The target is dTTP/UTP pyrophosphatase from Streptobacillus: MKIYLASSSPRRKEILSMIINNFEIHVPKFDENEFNKKTNIKDPIELTLKLAEEKAVTAFNELKGIKDKLIISADTIVYFNKKIYGKGTNKEKSLKMLYELNNNVHEVITGVCIIYDDDIIKFTCKTKVYFANNSKETIEYYINNFSPFDKAGAYGIQDAGSILIEKIEGSYHNVMGLPIREVFNELRKIYEI

The starting nanobody, numbered sequentially along its chain, is: EVQLVESGGGLVQAGGSLRLFCAASGFTFGSTEMAWLRQAPGKRREWVATIDPGGSTEYADSVKDRFTISRDNAKNTVSLQMNSLKPEDTAIYFCARVDRRTGGNVYYRYRYWGQGTQVTVSS

Predicted starting complex, target first:
């Protein structure tokens, strides 16, 4: 059985490596930004599941010449005040996101899709993240020194983004981008890990 | 033993209509969410439509307003009415049981499938 992580995220590669020694990265040719611009999906659960599925589906089809393959994909969003927060992409947008999340509780939602032959598993995991009442100076320090532009909500919990966070309720690894406990449990339903 | 048997496939001209049926046995059908998926030549299976036990439905964008999923809990059947068929709809159509958990985290698993029924739409 060949295992593929359908993600370019270094964080997801790191997390998955905790439980699987041998897997390959296959980044699907799926334009996530274009999908997000064109979609009318407003529900955060529906959106993360759809994005995770599209990535897994695309990777599976691109690897159709490979037999006995397992595909793992994920999509992570930050949800606050009825708004879905994606990647900050630049300093200005990232600062705005962090100012809005500051001194509030938001949800980090990761959708996961696992495909092995005819067995298709999709699920979400949610974690509540409590931002402290951070000064603008602290938020600017974080943005200027750690460049979190590739991360949902414009922060990463595993790096200095933790200086912004008072506490979490839920999975730490879900906030990083892959709910490893839930992934492990689902993989064990498919094969002996 | 869970069994799902699809029927009603065939050859149809573009713009035509076809109705697929799925006979289910081996589980409590009336409390189980059901789906139709399809597999075009050289592609993997893609989701088409879902119907929950209460009759609430959901459709892929590519078939919305053309396809209608329905269920008959007395007969343990799921149907897919396909109208305004296009050559792109050519596929093997599969009925699937959706194993779902709800609560804080959403979970779906598609493990039980029928053998499929071929739909061919000629241009």
């Amino acid at each position: 059985m060949k295992i593929y992580l359908a993600s370019s995220s270094p964080r997801r590669k790191e997390i998955l490596s905790m439980i699987i020694n041998n897997f390959e990265i296959h980044v699907p040719k799926f334009d996530e930004n274009e999908f997000n611009k064109k979609t009318n999906i407003k529900d955060p659960i529906e959106l993360t599941l759809k994005l995770a599925e599209e990535k897994a589906v695309t990777a599976f089809n691109e690897l159709k010449g490979i037999k006995d393959k397992l595909i793992i994909s994920a999509d992570t969003i930050v949800y606050f005040n009825k708004k879905i927060y994606g990647k900050g992409t630049n300093k200005e947008k990232s600062l705005k996101m962090l100012y809005e999340l500051n001194n509030n509780v938001h949800e980090v939602i990761t959708g996961v899709c696992i495909i092995y032959d005819d067995d298709i598993i999709k699920f979400t995991c949610k974690t509540k993240v409590y931002f402290a009442n951070n000064s603008k100076e602290t938020i600017e320090y974080y943005i200027n020194n750690f460049s979190p532009f590739d991360k949902a909500g414009a922060y990463g919990i595993q790096d200095a983004g933790s200086i912004l966070i008072e506490k979490i309720e839920g999975s730490y690894h879900n906030v990083m981008g892959l709910p490893i406990r839930e992934v492990f449990n689902e993989l064990r339903k498919i094969y002996e890990i | 033993e869970v069994q799902l048997v699809e029927s009603g496939g065939g050859l149809v001209q573009a713009g035509g209509s076809l109705r697929l049926f799925c006979a289910a046995s081996g589980f409590t059908f009336g409390s189980t969410e059901m789906a139709w998926l399809r597999q075009a030549p050289g592609k993997r299976r893609e989701w088409v439509a879902t119907i929950d036990p209460g009759g609430s439905t959901e459709y892929a964008d590519s078939v919305k307003d053309r396809f209608t999923i329905s269920r008959d809990n007395a007969k343990n059947t799921v149907s897919l009415q396909m109208n305004s068929l296009k050559p792109e709809d050519t596929a093997i159509y599969f009925c699937a049981r959706v194993d779902r958990r709800t609560g804080g985290n959403v979970y779906y698993r598609y493990r039980y499938w029928g053998q499929g029924t071929q739909v061919t739409v000629s241009s």

All structures and binding effects described here come from computation rather than measurement.

## Trial 1: N105P and R109L

Both substitutions fall in the binder's CDR3 loop. N105 rests against target T124 and hydrogen-bonds to the K126 backbone, while R109 forms a salt bridge with target D119 and lies against I121. Our model suggests that the pair severely hinders recognition. No reliable bound arrangement emerges. Proline may distort the loop, and leucine cannot pair with a charge, but their effects are not separable.

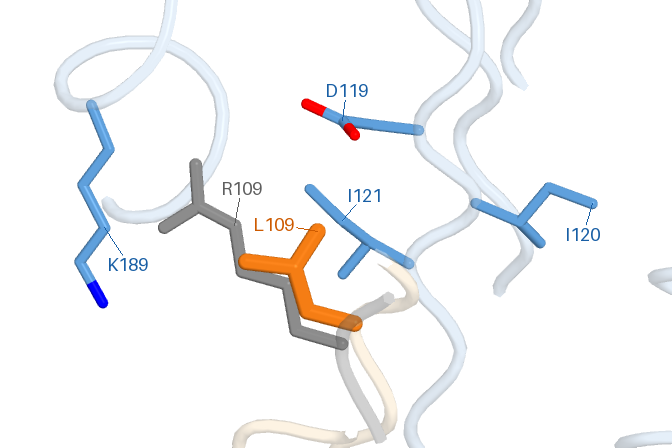
R109L beside target D119 and I121, with the old side chain gray, the new one orange and target residues blue. The close-ups each come from a single predicted structure, whose polar contacts are dashed; the text counts only contacts that most of the models share.

## Trial 2: G104D and Y107W

In CDR3, G104 only grazes target K126, whereas Y107 nestles against target I121, F123 and E186 and hydrogen-bonds to E186 and K189. The variant's predicted grip is tighter than before, and it becomes the best design so far.

W107 keeps tyrosine's contacts except the K189 bond, D104 brushes target I45 and K126, and binder V106 gains packing against target T124. The larger indole may cover this partly nonpolar patch better, although D104 could also contribute.

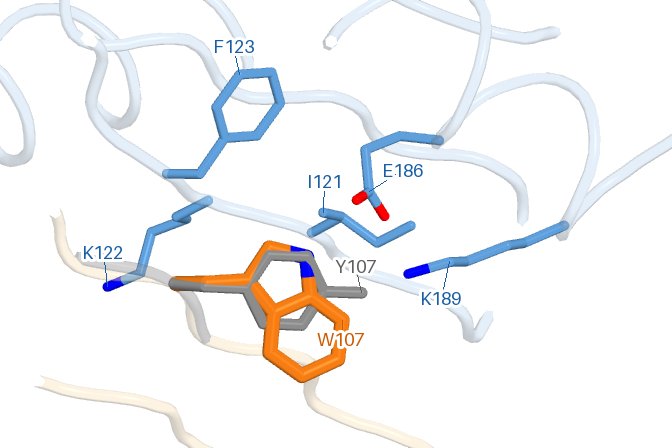
Y107W with target I121, F123, E186 and K189.

## Trial 3: R109W and Y110H

Binder R109 pairs with target D119 and touches I121, and its neighbor Y110 shares a backbone hydrogen bond with target I120. In the calculations, these substitutions appear to compromise binding badly. The variant cannot be placed with confidence. Exchanging a salt bridge for a bulky ring is a plausible cause, though histidine may share the blame.

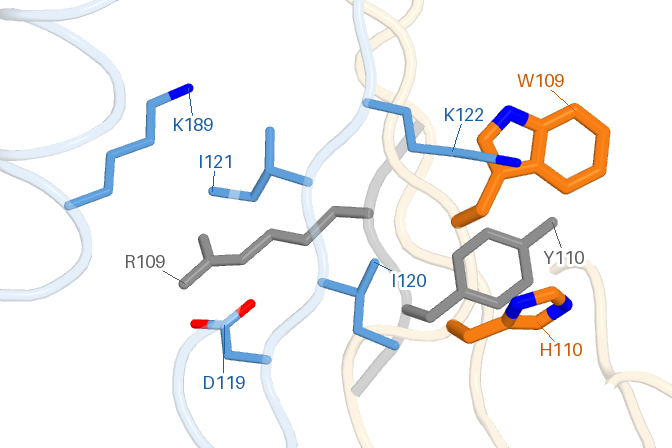
R109W and Y110H laid onto the earlier design's pose, near target D119, I120 and I121.

## Trial 4: N105T and W107R

Binder N105 now touches target T124 and C125 while bonding to K126, and W107 covers target I121, F123 and E186. When introduced together, the substitutions are predicted to impair binding greatly. The new contacts are uncertain. Arginine could complement E186 in principle, but it lacks the broad ring and might be repelled by target K189.

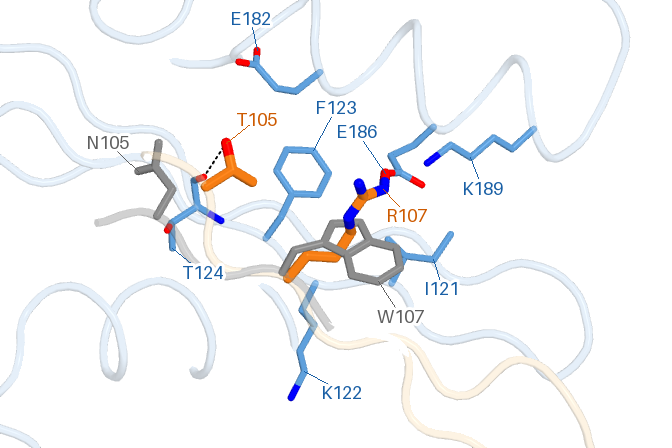
W107R and N105T with target I121, F123, T124, E186 and K189.

## Trial 5: N105T and Y110E

Both original binder residues hold the target's main chain, N105 at K126 and Y110 at I120. Computed binding after these substitutions is sharply reduced, and no convincing complex forms. Threonine may not reach as asparagine does, and glutamate may sit poorly near target E53. Neither is tested alone.

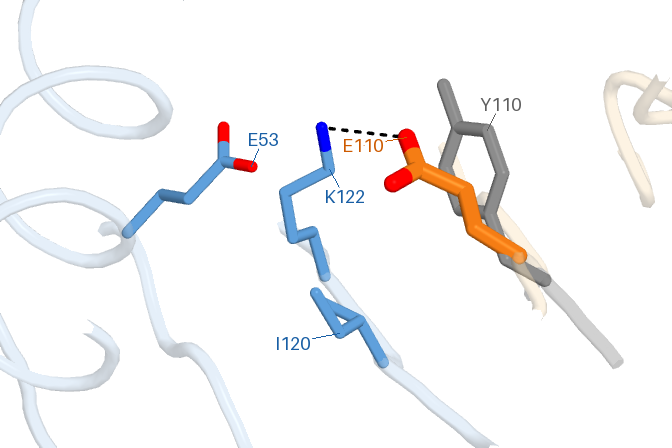
Y110E with target E53, I120 and K122.

## Trial 6: Y110N and Y112L

Two CDR3 tyrosines are replaced: Y110, bonded to the backbone of target I120, and Y112, which leans on target D118. With both substitutions in place, modelled binding is much weaker than for the best design so far. The binder's position is unresolved. Asparagine's low preference for extended strands might loosen the backbone pairing, and losing the ring at 112 may add to the cost.

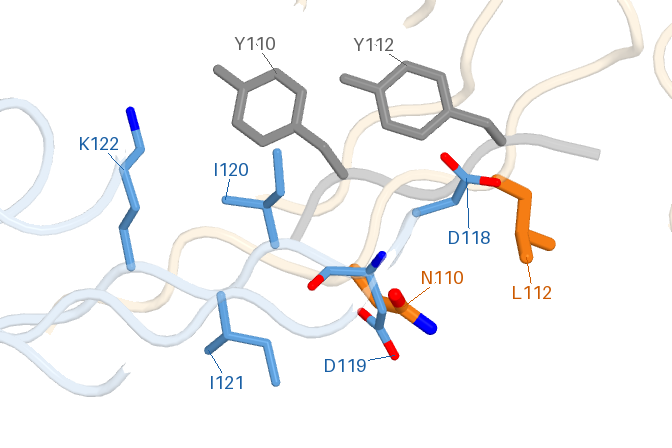
Y110N and Y112L superimposed on the earlier design's pose, near target D118 and I120.

## Trial 7: Y108S and R111H

Binder Y108 lies against target L49 and K122 and pairs with the K122 backbone, while R111 rests on target D119. Our model suggests that these substitutions strongly hinder recognition. No dependable contacts can be assigned. Serine offers little packing surface, and histidine is shorter than arginine and mostly uncharged, so either could be responsible.

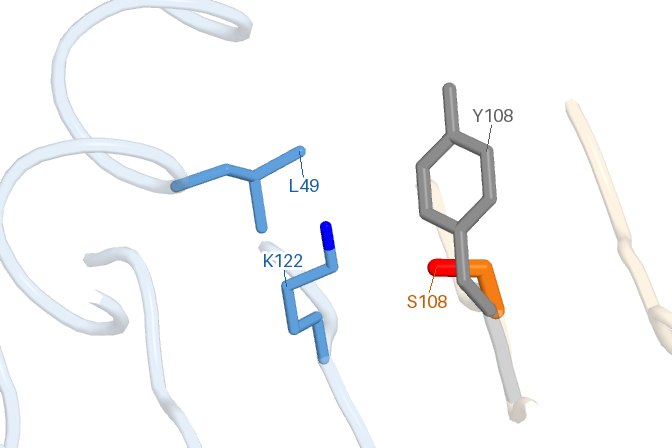
Y108S with target L49 and K122.

## Trial 8: W107N and R109Q

Binder W107 and R109 both touch target I121. The former also meets target F123 and E186, and the latter pairs with D119. This variant's expected grip is far looser than before, with no well-defined docking. Removing a large nonpolar surface and a positive charge together probably leaves this stretch of CDR3 poorly anchored.

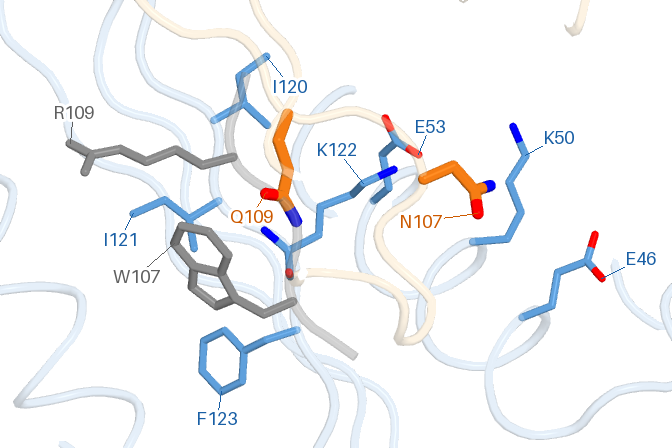
W107N and R109Q laid onto the earlier design's pose, with target I121, K122 and F123.

## Trial 9: N105Y

This single substitution replaces the binder asparagine that fits against target T124 and C125 and bonds to the K126 backbone. By computation, it appears to compromise binding severely. No trustworthy placement results, and here the loss belongs to position 105 alone. The site likely suits a compact amide, whose hydrogen-bond geometry a long aromatic side chain cannot reproduce.

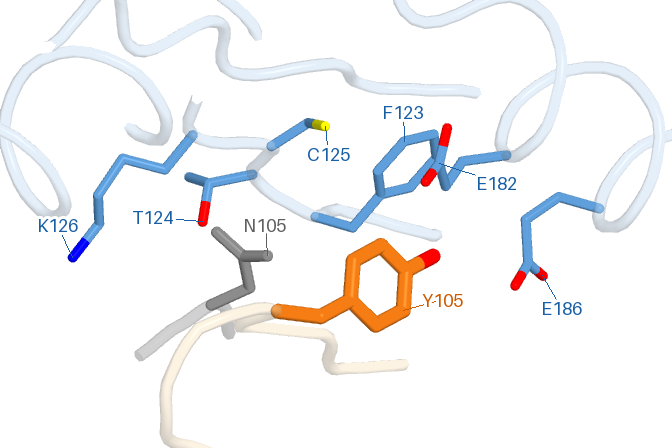
N105Y with target T124, C125 and K126.

## Trial 10: N105T and V106L

Next to N105 and its bond to target K126, binder V106 contacts target I45, L49 and T124 and pairs with the T124 backbone. Introduced into this binder, the substitutions greatly impair predicted binding. The complex is left undefined. Leucine may fit less neatly than valine, but losing N105 could be enough by itself.

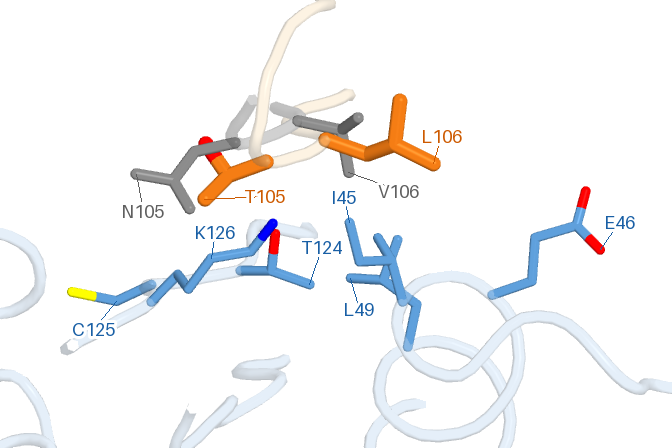
V106L and N105T with target I45, L49, T124 and K126.

## Trial 11: D52N and Y110M

D52, in the binder's CDR2, makes no persistent target contact, and Y110 pairs with the backbone of target I120. Predicted binding after these substitutions is improved, and both are carried forward. N52 still has no steady partner and M110 keeps the same backbone bond, so the contacts do not explain the gain. They do show that this pairing needs no aromatic ring.

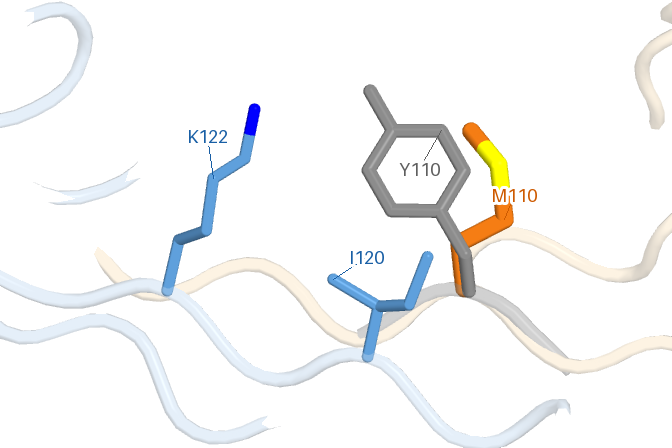
Y110M with target I120 and K122.

## Trial 12: M110Y and R111S

Binder M110, bonded to target I120, returns to tyrosine, while R111, lying against target D119, becomes serine. With these in place, computed binding is far weaker than for the best design so far. Y110 retains the backbone bond, but S111 scarcely reaches D119. That lost packing is a reasonable explanation, though the reversion may also count.

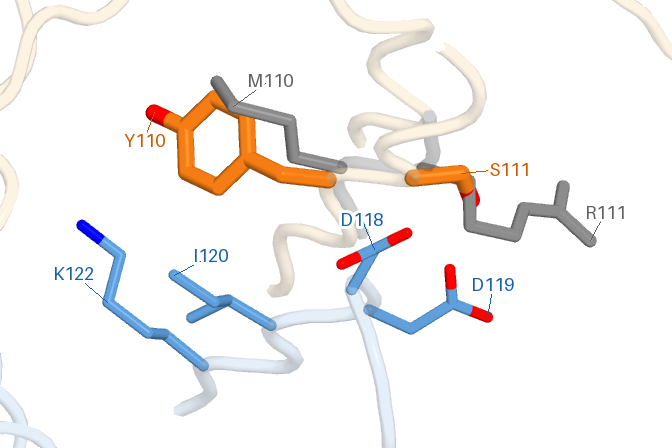
M110Y and R111S with target D119 and I120.

## Trial 13: M110V

Binder M110 engages target I120 through its main chain. Our model suggests that valine here enhances recognition, making this the best design so far. The backbone bond is unchanged, so the contacts offer no direct reason. Valine's beta-branched shape favors extended strands and may steady CDR3 alongside the target's strand.

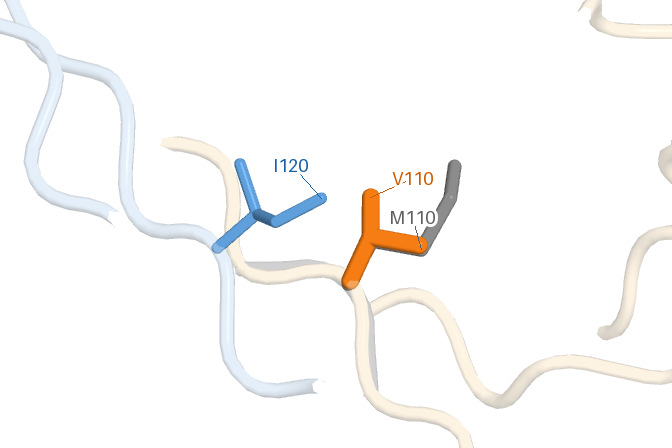
M110V with target I120.

## Trial 14: D104R and N105S

Binder D104 lightly touches target I45 and K126, while N105 meets target T124, C125 and the K126 backbone. The variant's modelled grip is much looser than before, and its orientation is uncertain. Serine may be too short to replace asparagine, and arginine could bring an unfavorable positive charge near K126.

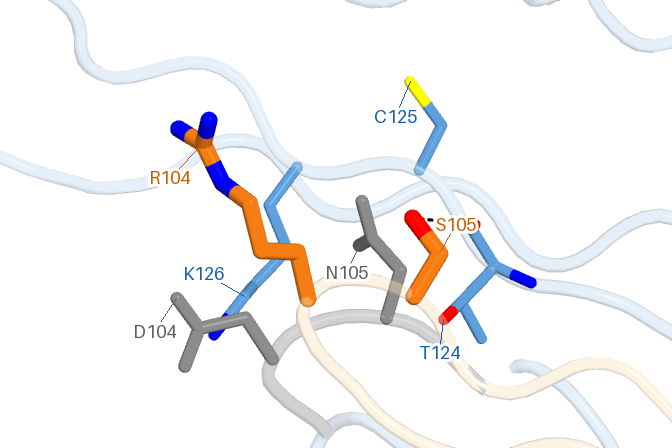
N105S and D104R with target T124, C125 and K126.

## Trial 15: R111K

Binder R111 rests against target D119, and lysine preserves its charge. In the prediction, the substitution appears to compromise binding heavily. Yet K111 keeps the packing and adds a salt bridge to D119, and binder R109 also gains packing there. The contacts do not account for the loss, a reminder that an added ion pair need not improve a design.

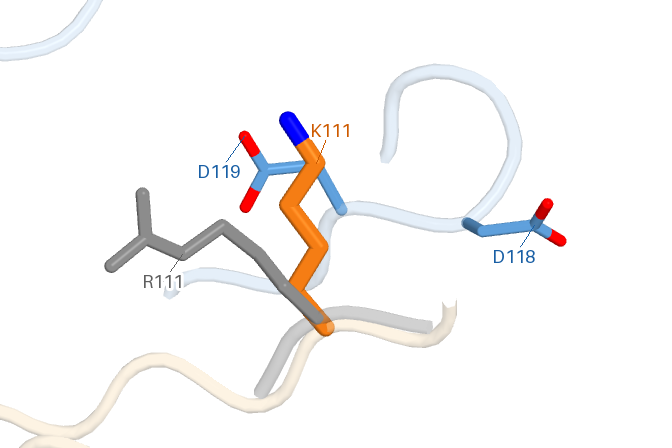
R111K with target D118 and D119.

## Trial 16: Y108V and V110Y

Binder Y108 touches target L49 and K122, and the backbones of Y108 and V110 pair with target K122 and I120, respectively. When introduced together, the substitutions improve predicted binding, and both are kept.

Both backbone bonds survive, and V108 still touches K122 but no longer L49. Binder W113 gains packing and a hydrogen bond at target D118, as binder Y112 loses its own. Valine may favor the strand shape at 108, but neither substitution can be credited alone.

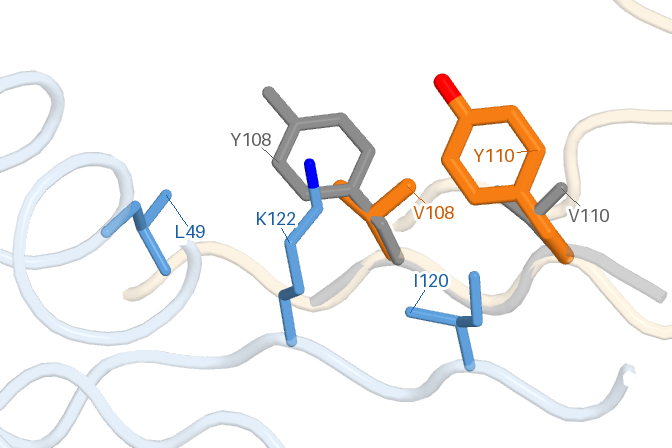
Y108V and V110Y with target L49, I120 and K122.

## Trial 17: Y110R

Binder Y110 again pairs with the backbone of target I120. Expected binding after the change to arginine is greatly reduced, and no credible bound structure is found. Repulsion from nearby target K122 is one possible reason why the side chain matters even where the main chain makes the contact.

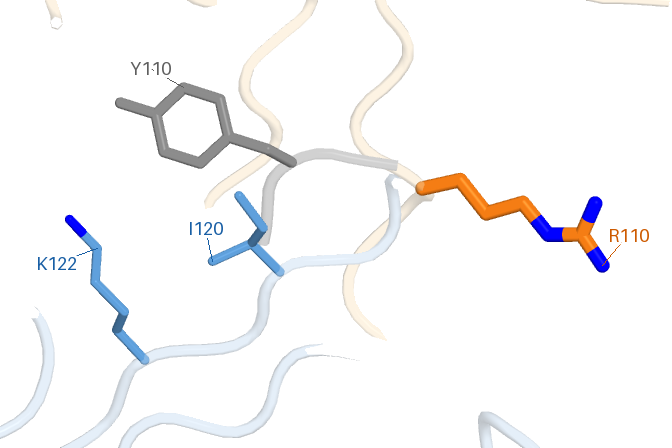
Y110R overlaid on the earlier design's pose, with target I120 and K122.

## What this target wants

The best design overall comes from trial 16. It carries D52N, G104D, Y107W and Y108V, and is predicted to bind far better than the starting nanobody.

Its sequence is: EVQLVESGGGLVQAGGSLRLFCAASGFTFGSTEMAWLRQAPGKRREWVATINPGGSTEYADSVKDRFTISRDNAKNTVSLQMNSLKPEDTAIYFCARVDRRTGDNVWVRYRYWGQGTQVTVSS

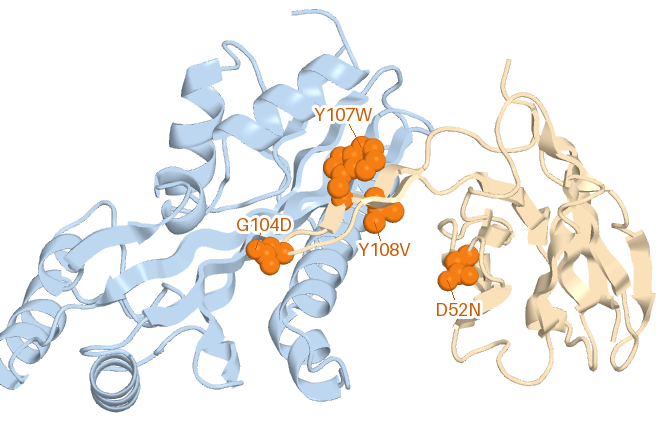
The whole final complex, with the target pale blue, the binder pale orange and side chains that differ from the start as orange spheres.

The predictions favor a CDR3 that runs alongside a target strand, with the backbones of binder 106, 108 and 110 bonded to target T124, K122 and I120. Valine serves at 106 and 108. Position 110 accepts valine, methionine or tyrosine, depending on its neighbors.

Around this pairing, the favored binder side chains are asparagine at 105 for the target's K126 backbone, a large aromatic at 107 for target I121, F123 and E186, and arginines at 109 and 111 beside target D119. The binder's framework adds support, untested by substitution: R44 pairs with target E54, while R45 and W113 engage target D118.

The clearest changes to avoid are N105Y, Y110R and R111K, each predicted to be very costly alone. Variants that give up the aromatic at 107 or the arginine at 109 also fare poorly, though always alongside another substitution.